# Reading the interface of a minibinder for dihydrofolate reductase

Our target is dihydrofolate reductase from Lacticaseibacillus, and our starting design is a helical minibinder of 82 residues. Every structure and outcome here is a computational prediction, untested by experiment.

Target sequence: MVTFLWAQDQAGTIGQAGHLPWHLPDDLKFFKATTLGQLMLVGRTTYEGLPQRPLPGRTNLVLTRRHDYAAPGAVMVHSVADALTYATMHPGSELIVTGGAQVFTAFMPVVQTLLVTRIAGQFAGDVTMPPVPWVEFKRVSAKAVSGPTPELAHVFEKWERQTPVTLSLAEQ

Starting binder: MKIEEFLEWFKKKYPEIDQDLVRKLVEFEIEHKKGGSYSLAFMLAYLYKVLGRKPTPEEIVEESDFYLDEEQKKKLLEYLNQ

This is the structural model for those sequences.
Amino acid sequence: MVTFLWAQDQAGTIGQAGHLPWHLPDDLKFFKATTLGQLMLVGRTTYEGLPQRPLPGRTNLVLTRRHDYAAPGAVMVHSVADALTYATMHPGSELIVTGGAQVFTAFMPVVQTLLVTRIAGQFAGDVTMPPVPWVEFKRVSAKAVSGPTPELAHVFEKWERQTPVTLSLAEQ
Amino acid sequence: MKIEEFLEWFKKKYPEIDQDLVRKLVEFEIEHKKGGSYSLAFMLAYLYKVLGRKPTPEEIVEESDFYLDEEQKKKLLEYLNQ
């Protein structure tokens, strides 16, 4: 099963200059709790911006088309198919795609679950979440949190694709 | 984004924050971490809002636990107390 995990502001902003344009402790804790023990998939550029590389306690899969790129302690994958094949070899773990925008676009056809944190404010950023076909998903939960300021009020939402995706081995 | 472009943008967005402190945090983060990260600047903006005042060096270092390891936090505290 493929899951997207991201946070966005009201305009869909997910990044600024290779980082998050906000500091939101509740979301940082949610990210850690969600990814611990799982397969965390991230693009090369986003991986290079992480506070530790690899993030401990989870398997870091780094997606890049560069075959000469090395990330010690991480698993290198070079396509959506590579990542899906790796995930089938580790059936006790969920594949959690954490960005950036190009990686979300690449996995959009195969994602089953969306975990989105919607932040009430608007922050300046140069990267936005690619179009999500929301009509293909149903929201199954929402947890609103006031946050320390009105700008940082947020909602943790979970969405499920209404027609389940059963497509891993066909891409081999 | 280049440091000077980020700092100009940040000053326009958060003019009430001590901009010399912003620069210190950005420069510290870039020096001690590879990759363009401005996390400590946004963390500082958060702390100003939550506290309603300029945070102390100790408050900055405590919150930086989200981004820095123990060695980096010790270096940050020394840097802020110069």

The binder's third and fourth helices gather around target His23. Binder Met43, Tyr46, Glu63, Phe66 and Tyr67 all touch it, and Phe42 rests on neighbouring target Pro21 and Trp22. The first helix reaches target Gln122 and Ala124.

Edits are always in the binder, and each variant is compared with the parent sequence, the best design up to that point.

## 1. Lys13Ala + Lys33Arg + Glu63Pro

Lys13 hydrogen-bonds to the backbone of target Gln122, Lys33 grazes target Pro51, and Glu63 hydrogen-bonds to target His23. Is this variant predicted to bind more strongly?

Result: No, it appears to bind far more weakly, and the parent stays. No reliable pose emerges. Proline cannot make glutamate's hydrogen bond and may distort the fourth helix, but any of the edits could contribute.

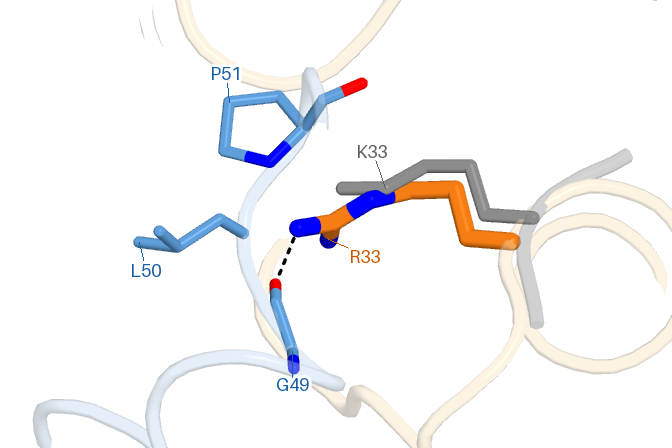
Lys33Arg beside target Gly49, Leu50 and Pro51, with the old side chain gray, the new one orange and target residues blue. In every panel, a dashed line is a polar contact in that particular model; the text goes by what most predictions agree on, which may be fewer bonds.

## 2. Trp9Phe + Tyr38Phe + Gln72Glu

Trp9 lies against target Ala124, Tyr38 brushes target His19, and Gln72 has no lasting contact. If you tried these edits, what would you anticipate for binding?

Result: A predicted improvement, making this the parent. Phe9 keeps Ala124, Phe38 settles against His19, and Glu72 stays clear of the target. Binder Lys33 gains a hydrogen bond to the backbone of target Pro51. Shedding the hydroxyl may let ring 38 sit closer, though no edit is isolated.

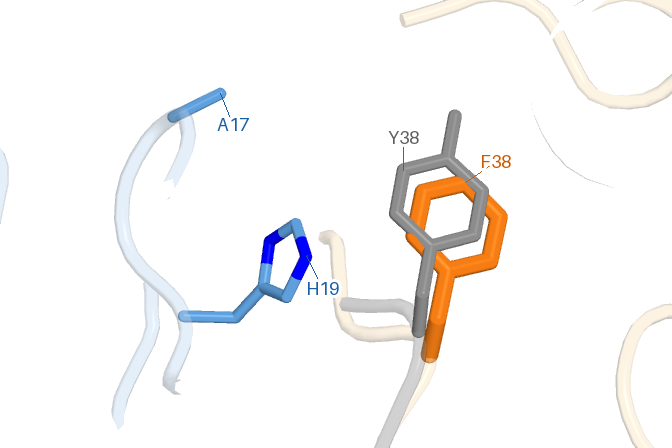
Tyr38Phe near target Ala17 and His19.

## 3. Phe66Asp

Phe66, in the fourth helix, covers target His23, Pro25, Leu28 and Lys29. True or false: this variant would outperform the parent sequence.

Result: False, it is predicted to underperform badly and is dropped. Asp66 reaches only Leu28. A short, charged side chain probably cannot replace a broad ring on this largely nonpolar patch, even with a lysine nearby.

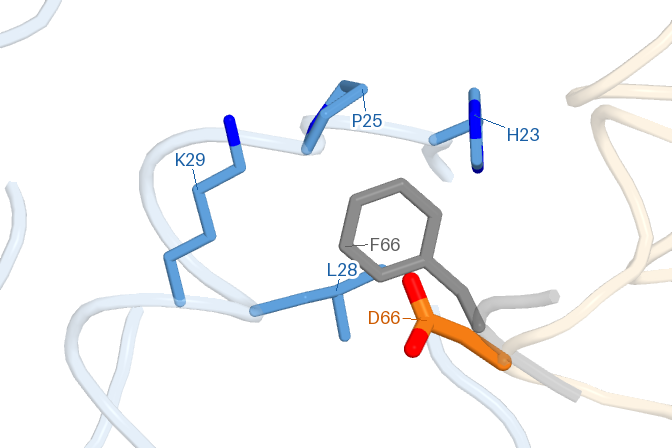
Phe66Asp with target His23, Pro25, Leu28 and Lys29.

## 4. Ile30Lys

Ile30, in the second helix, has no persistent contact with the target. What is the expected affinity change?

Result: None to speak of, so the parent stays. Lys30 also sits outside the interface, which may explain the tolerance. Binder Ser37 now leans on target His19, without evident benefit.

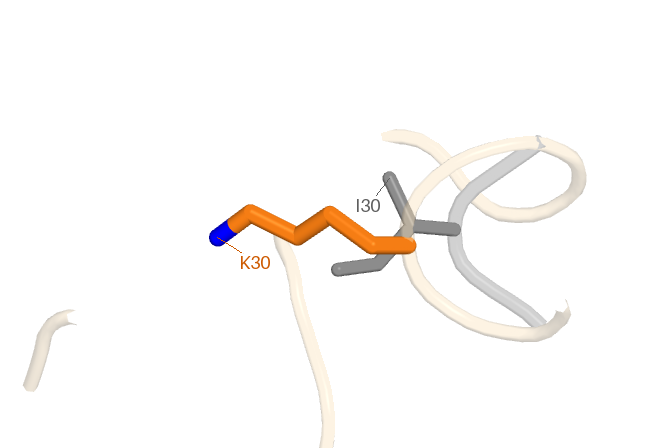
Ile30Lys, with no target residue close enough to draw.

## 5. Met1Asn + Phe9Trp + Lys13Glu

Met1 skims target Gln16, Phe9 rests on target Ala124, and Lys13 now only grazes target Gln122 and Glu151. Is this variant predicted to bind more strongly?

Result: Yes, it appears to, and it becomes the parent. Asn1 makes no regular contact, Trp9 spans Gln16 and Ala124, and Glu13 meets Ala124. Binder Phe38 adds target Ala17, and the backbones of binder Phe38 and Lys34 hydrogen-bond to target His19 and Arg53, respectively. Binder Lys49 loses target Thr149.

These scattered changes suggest a slight reseating. Since position 9 has now changed in both directions within improved variants, we cannot simply credit the larger ring.

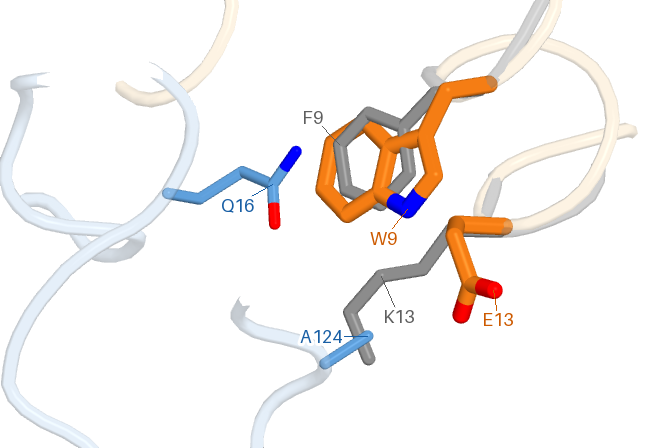
Phe9Trp and Lys13Glu near target Gln16 and Ala124, with the old binder laid onto the new pose.

## 6. Lys33Ala

Lys33, in a loop, lies along target Pro51 and hydrogen-bonds to its backbone. What outcome for binding would you anticipate?

Result: A predicted decline, so Lys33 stays. Ala33 loses both interactions, presumably because it lacks the length and the hydrogen-bond donor.

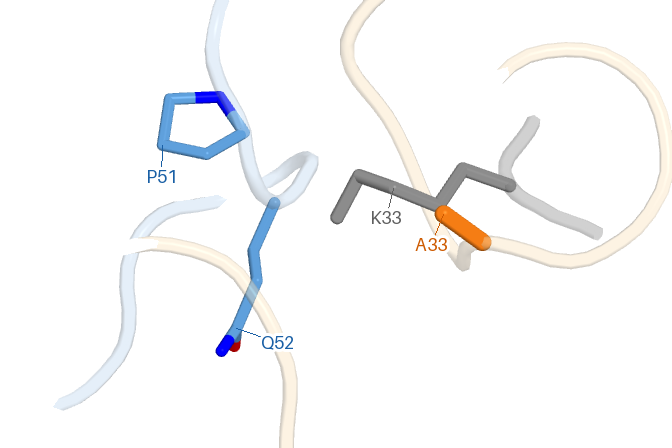
Lys33Ala near target Pro51 and Gln52.

## 7. Trp9Thr + Phe38Tyr + Tyr67Leu

Trp9 contacts target Gln16 and Ala124, and Phe38 target Ala17 and His19. Tyr67 touches target Pro51 and hydrogen-bonds to His23. True or false: this variant would outperform the parent sequence.

Result: False, it is predicted to fall far behind, with no dependable pose, and is discarded. The starting design docks with Tyr38, so suspicion falls more on the two lost rings and Tyr67's hydroxyl.

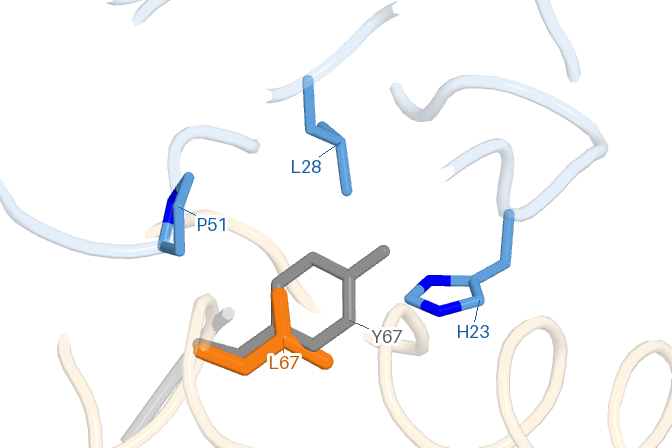
Tyr67Leu with target His23, Leu28 and Pro51, the variant laid onto the parent's pose.

## 8. Tyr46Gln

Tyr46, in the third helix, sits among target His23, Pro25, Pro148 and Leu152. What is the expected affinity change?

Result: A large decrease, so Tyr46 stays. This single edit leaves the model unable to place the binder confidently. The ring bridges two stretches of the target, and flexible, polar glutamine is probably a poor partner for their prolines and leucine.

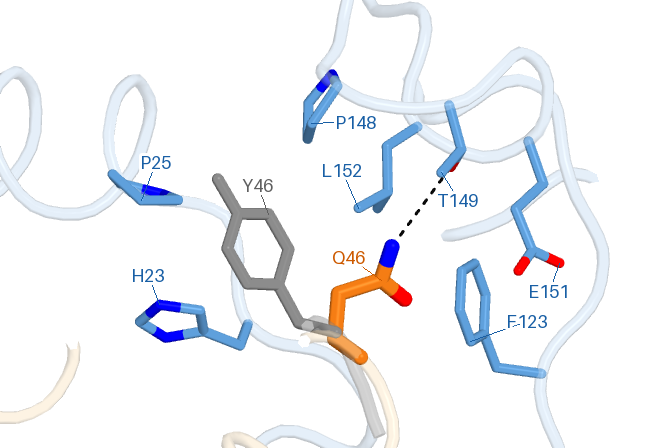
Tyr46Gln among target residues including His23, Pro25, Pro148 and Leu152.

## 9. Glu13Gln + Phe42Leu + Tyr46Gln

Glu13 touches target Ala124, Phe42 covers target Gln16, Pro21 and Trp22, and Tyr46 links target His23 and Pro25 to Pro148 and Leu152. Is this variant predicted to bind more strongly?

Result: No, it appears far weaker, lacks a trustworthy pose and is set aside. Tyr46Gln does that alone, so we learn only that the other edits do not rescue it.

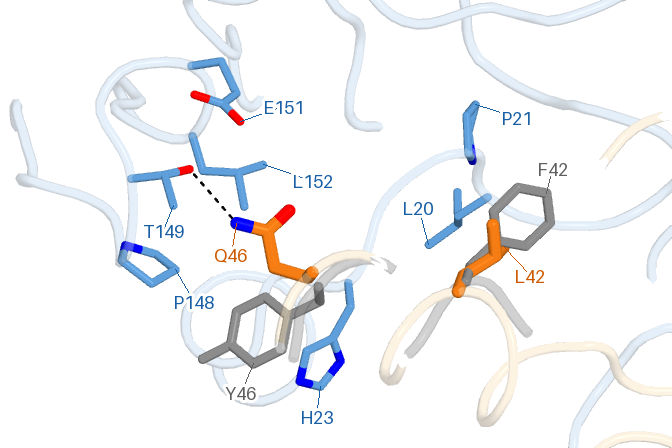
Phe42Leu and Tyr46Gln near target residues including Pro21, His23, Pro148 and Leu152.

## 10. Asn1Met + Ser37Gly + Phe38Ala

Asn1 has no regular target partner, Ser37 brushes target His19, and Phe38 rests on target Ala17 and His19. What would you anticipate for binding?

Result: A steep predicted decline, without a credible pose, and the parent stands. Earlier parents tolerate Met1. The likelier causes are the missing ring and a glycine that may loosen the third helix.

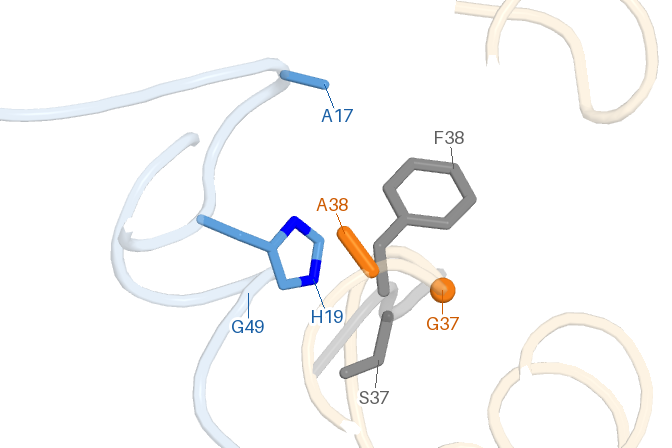
Phe38Ala and Ser37Gly near target Ala17, His19 and Gly49, the variant laid onto the parent's pose.

## 11. Lys33Ala + Phe42Gly + Met43Pro

Lys33 holds target Pro51, Phe42 covers target Gln16, Pro21 and Trp22, and Met43 meets target His23. True or false: this variant would outperform the parent sequence.

Result: False, it is predicted to do far worse and is dropped. No convincing pose is found. Lys33Ala is already costly alone, and adjacent glycine and proline probably disrupt the third helix while stripping away its contacts.

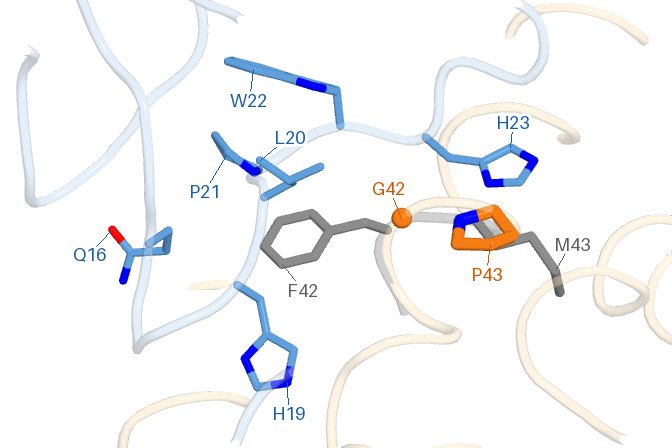
Phe42Gly and Met43Pro near target residues including Pro21, Trp22 and His23, the variant laid onto the parent's pose.

## 12. Glu29Ala

Glu29, in the binder's second helix, makes no sustained contact with the target. What is the expected affinity change?

Result: An increase, and this variant becomes the parent. Ala29 has no sustained contact either, so contacts do not explain the gain. Alanine favors helices and might steady the fold, but that is conjecture.

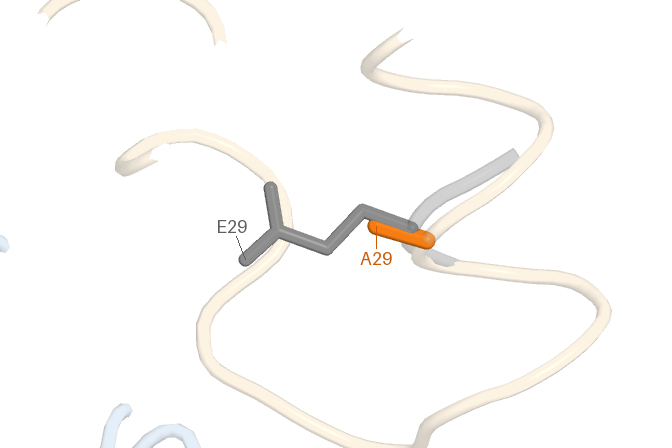
Glu29Ala, with no target residue near enough to show.

## 13. Met43Ile

Met43 lies against target His23 from the third helix. Is this variant predicted to bind more strongly?

Result: No, it appears to bind more weakly, so Met43 stays. Ile43 still touches His23, but binder Phe66 loses that contact and binder Tyr67 loses its hydrogen bond there. Binder Phe42 trades target Trp22 for His19. Branched isoleucine may unsettle a cluster that flexible methionine accommodates.

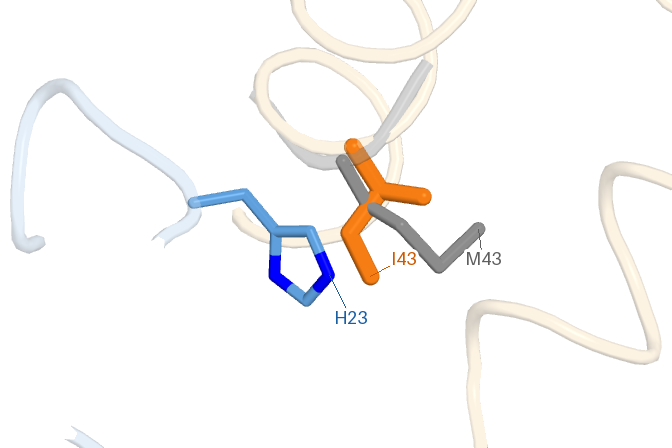
Met43Ile beside target His23.

## 14. Lys33Arg + Lys34Arg + Glu63Ile

Lys33 hydrogen-bonds to target Pro51, the backbone of Lys34 to target Arg53, and Glu63 to target His23. What outcome for binding would you anticipate?

Result: A large predicted decline, with no reliable pose, and the parent stays. Isoleucine cannot supply the hydrogen bond to His23. However, both variants that replace Glu63 also carry Lys33Arg, so their effects cannot be separated.

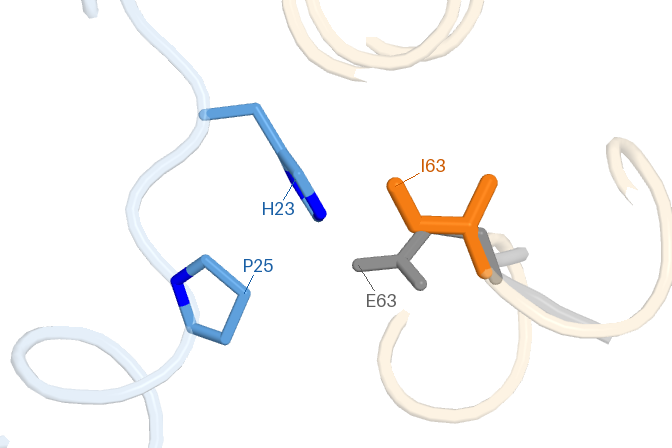
Glu63Ile near target His23 and Pro25, the variant laid onto the parent's pose.

## 15. Lys34Gln + Gly36Pro + Ser37Ala

Lys34 and Gly36, both in a loop, hydrogen-bond through their backbones to target Arg53 and Gly49, respectively. Ser37 grazes target His19. True or false: this variant would outperform the parent sequence.

Result: False, it is predicted to underperform and is not kept. Both hydrogen bonds disappear. Gln34 merely brushes target Pro51 and Arg53, Pro36 skims target His19 and Gly49 to Pro51, and Ala37 still grazes His19. Proline lacks a backbone NH and may reshape the loop, though its role is not isolated.

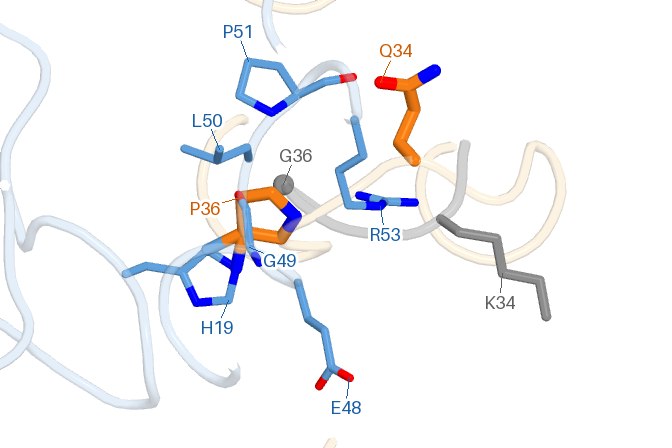
Gly36Pro and Lys34Gln near target residues including His19, Gly49, Pro51 and Arg53.

## What this target wants from a binder

The best design is variant 12, which carries Met1Asn, Lys13Glu, Glu29Ala, Tyr38Phe and Gln72Glu. It is predicted to bind far better than the start, with a confidently modelled interface that includes a salt bridge from binder Lys49 to target Glu151.

Final binder: NKIEEFLEWFKKEYPEIDQDLVRKLVEFAIEHKKGGSFSLAFMLAYLYKVLGRKPTPEEIVEESDFYLDEEEKKKLLEYLNQ

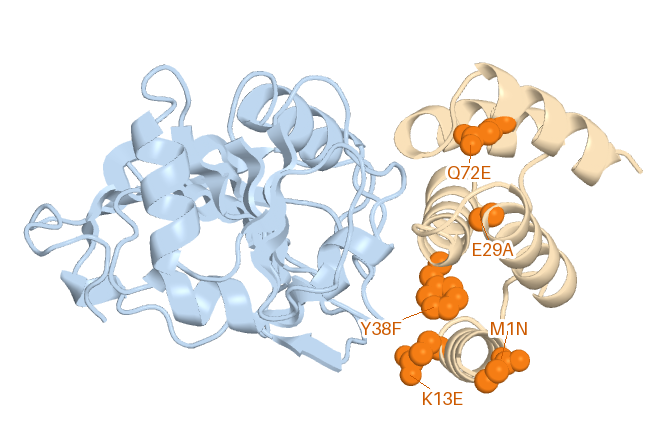
The whole final complex, with the target pale blue, the binder pale orange and side chains that differ from the start as orange spheres.

The predictions favor a close-fitting cluster around target His23. Single edits support aromatic rings at binder positions 46 and 66, covering target Pro25 and its nonpolar neighbours, and flexible methionine at 43. Binder Glu63 and Tyr67 supply hydrogen bonds to His23, and Phe42 covers target Pro21 and Trp22, although the evidence for these three comes from combined edits.

Around that core, the predictions favor a long hydrogen-bond donor, lysine, at binder position 33 for target Pro51, and a loop whose backbone can reach target Gly49 and Arg53. The improved designs also keep Phe38 against target His19 and a ring at position 9 against target Ala124.

They argue against smaller polar replacements for the central rings, branching at position 43 and truncating Lys33. More tentatively, avoid introducing proline or glycine into the contact helices, or proline into the contact loop.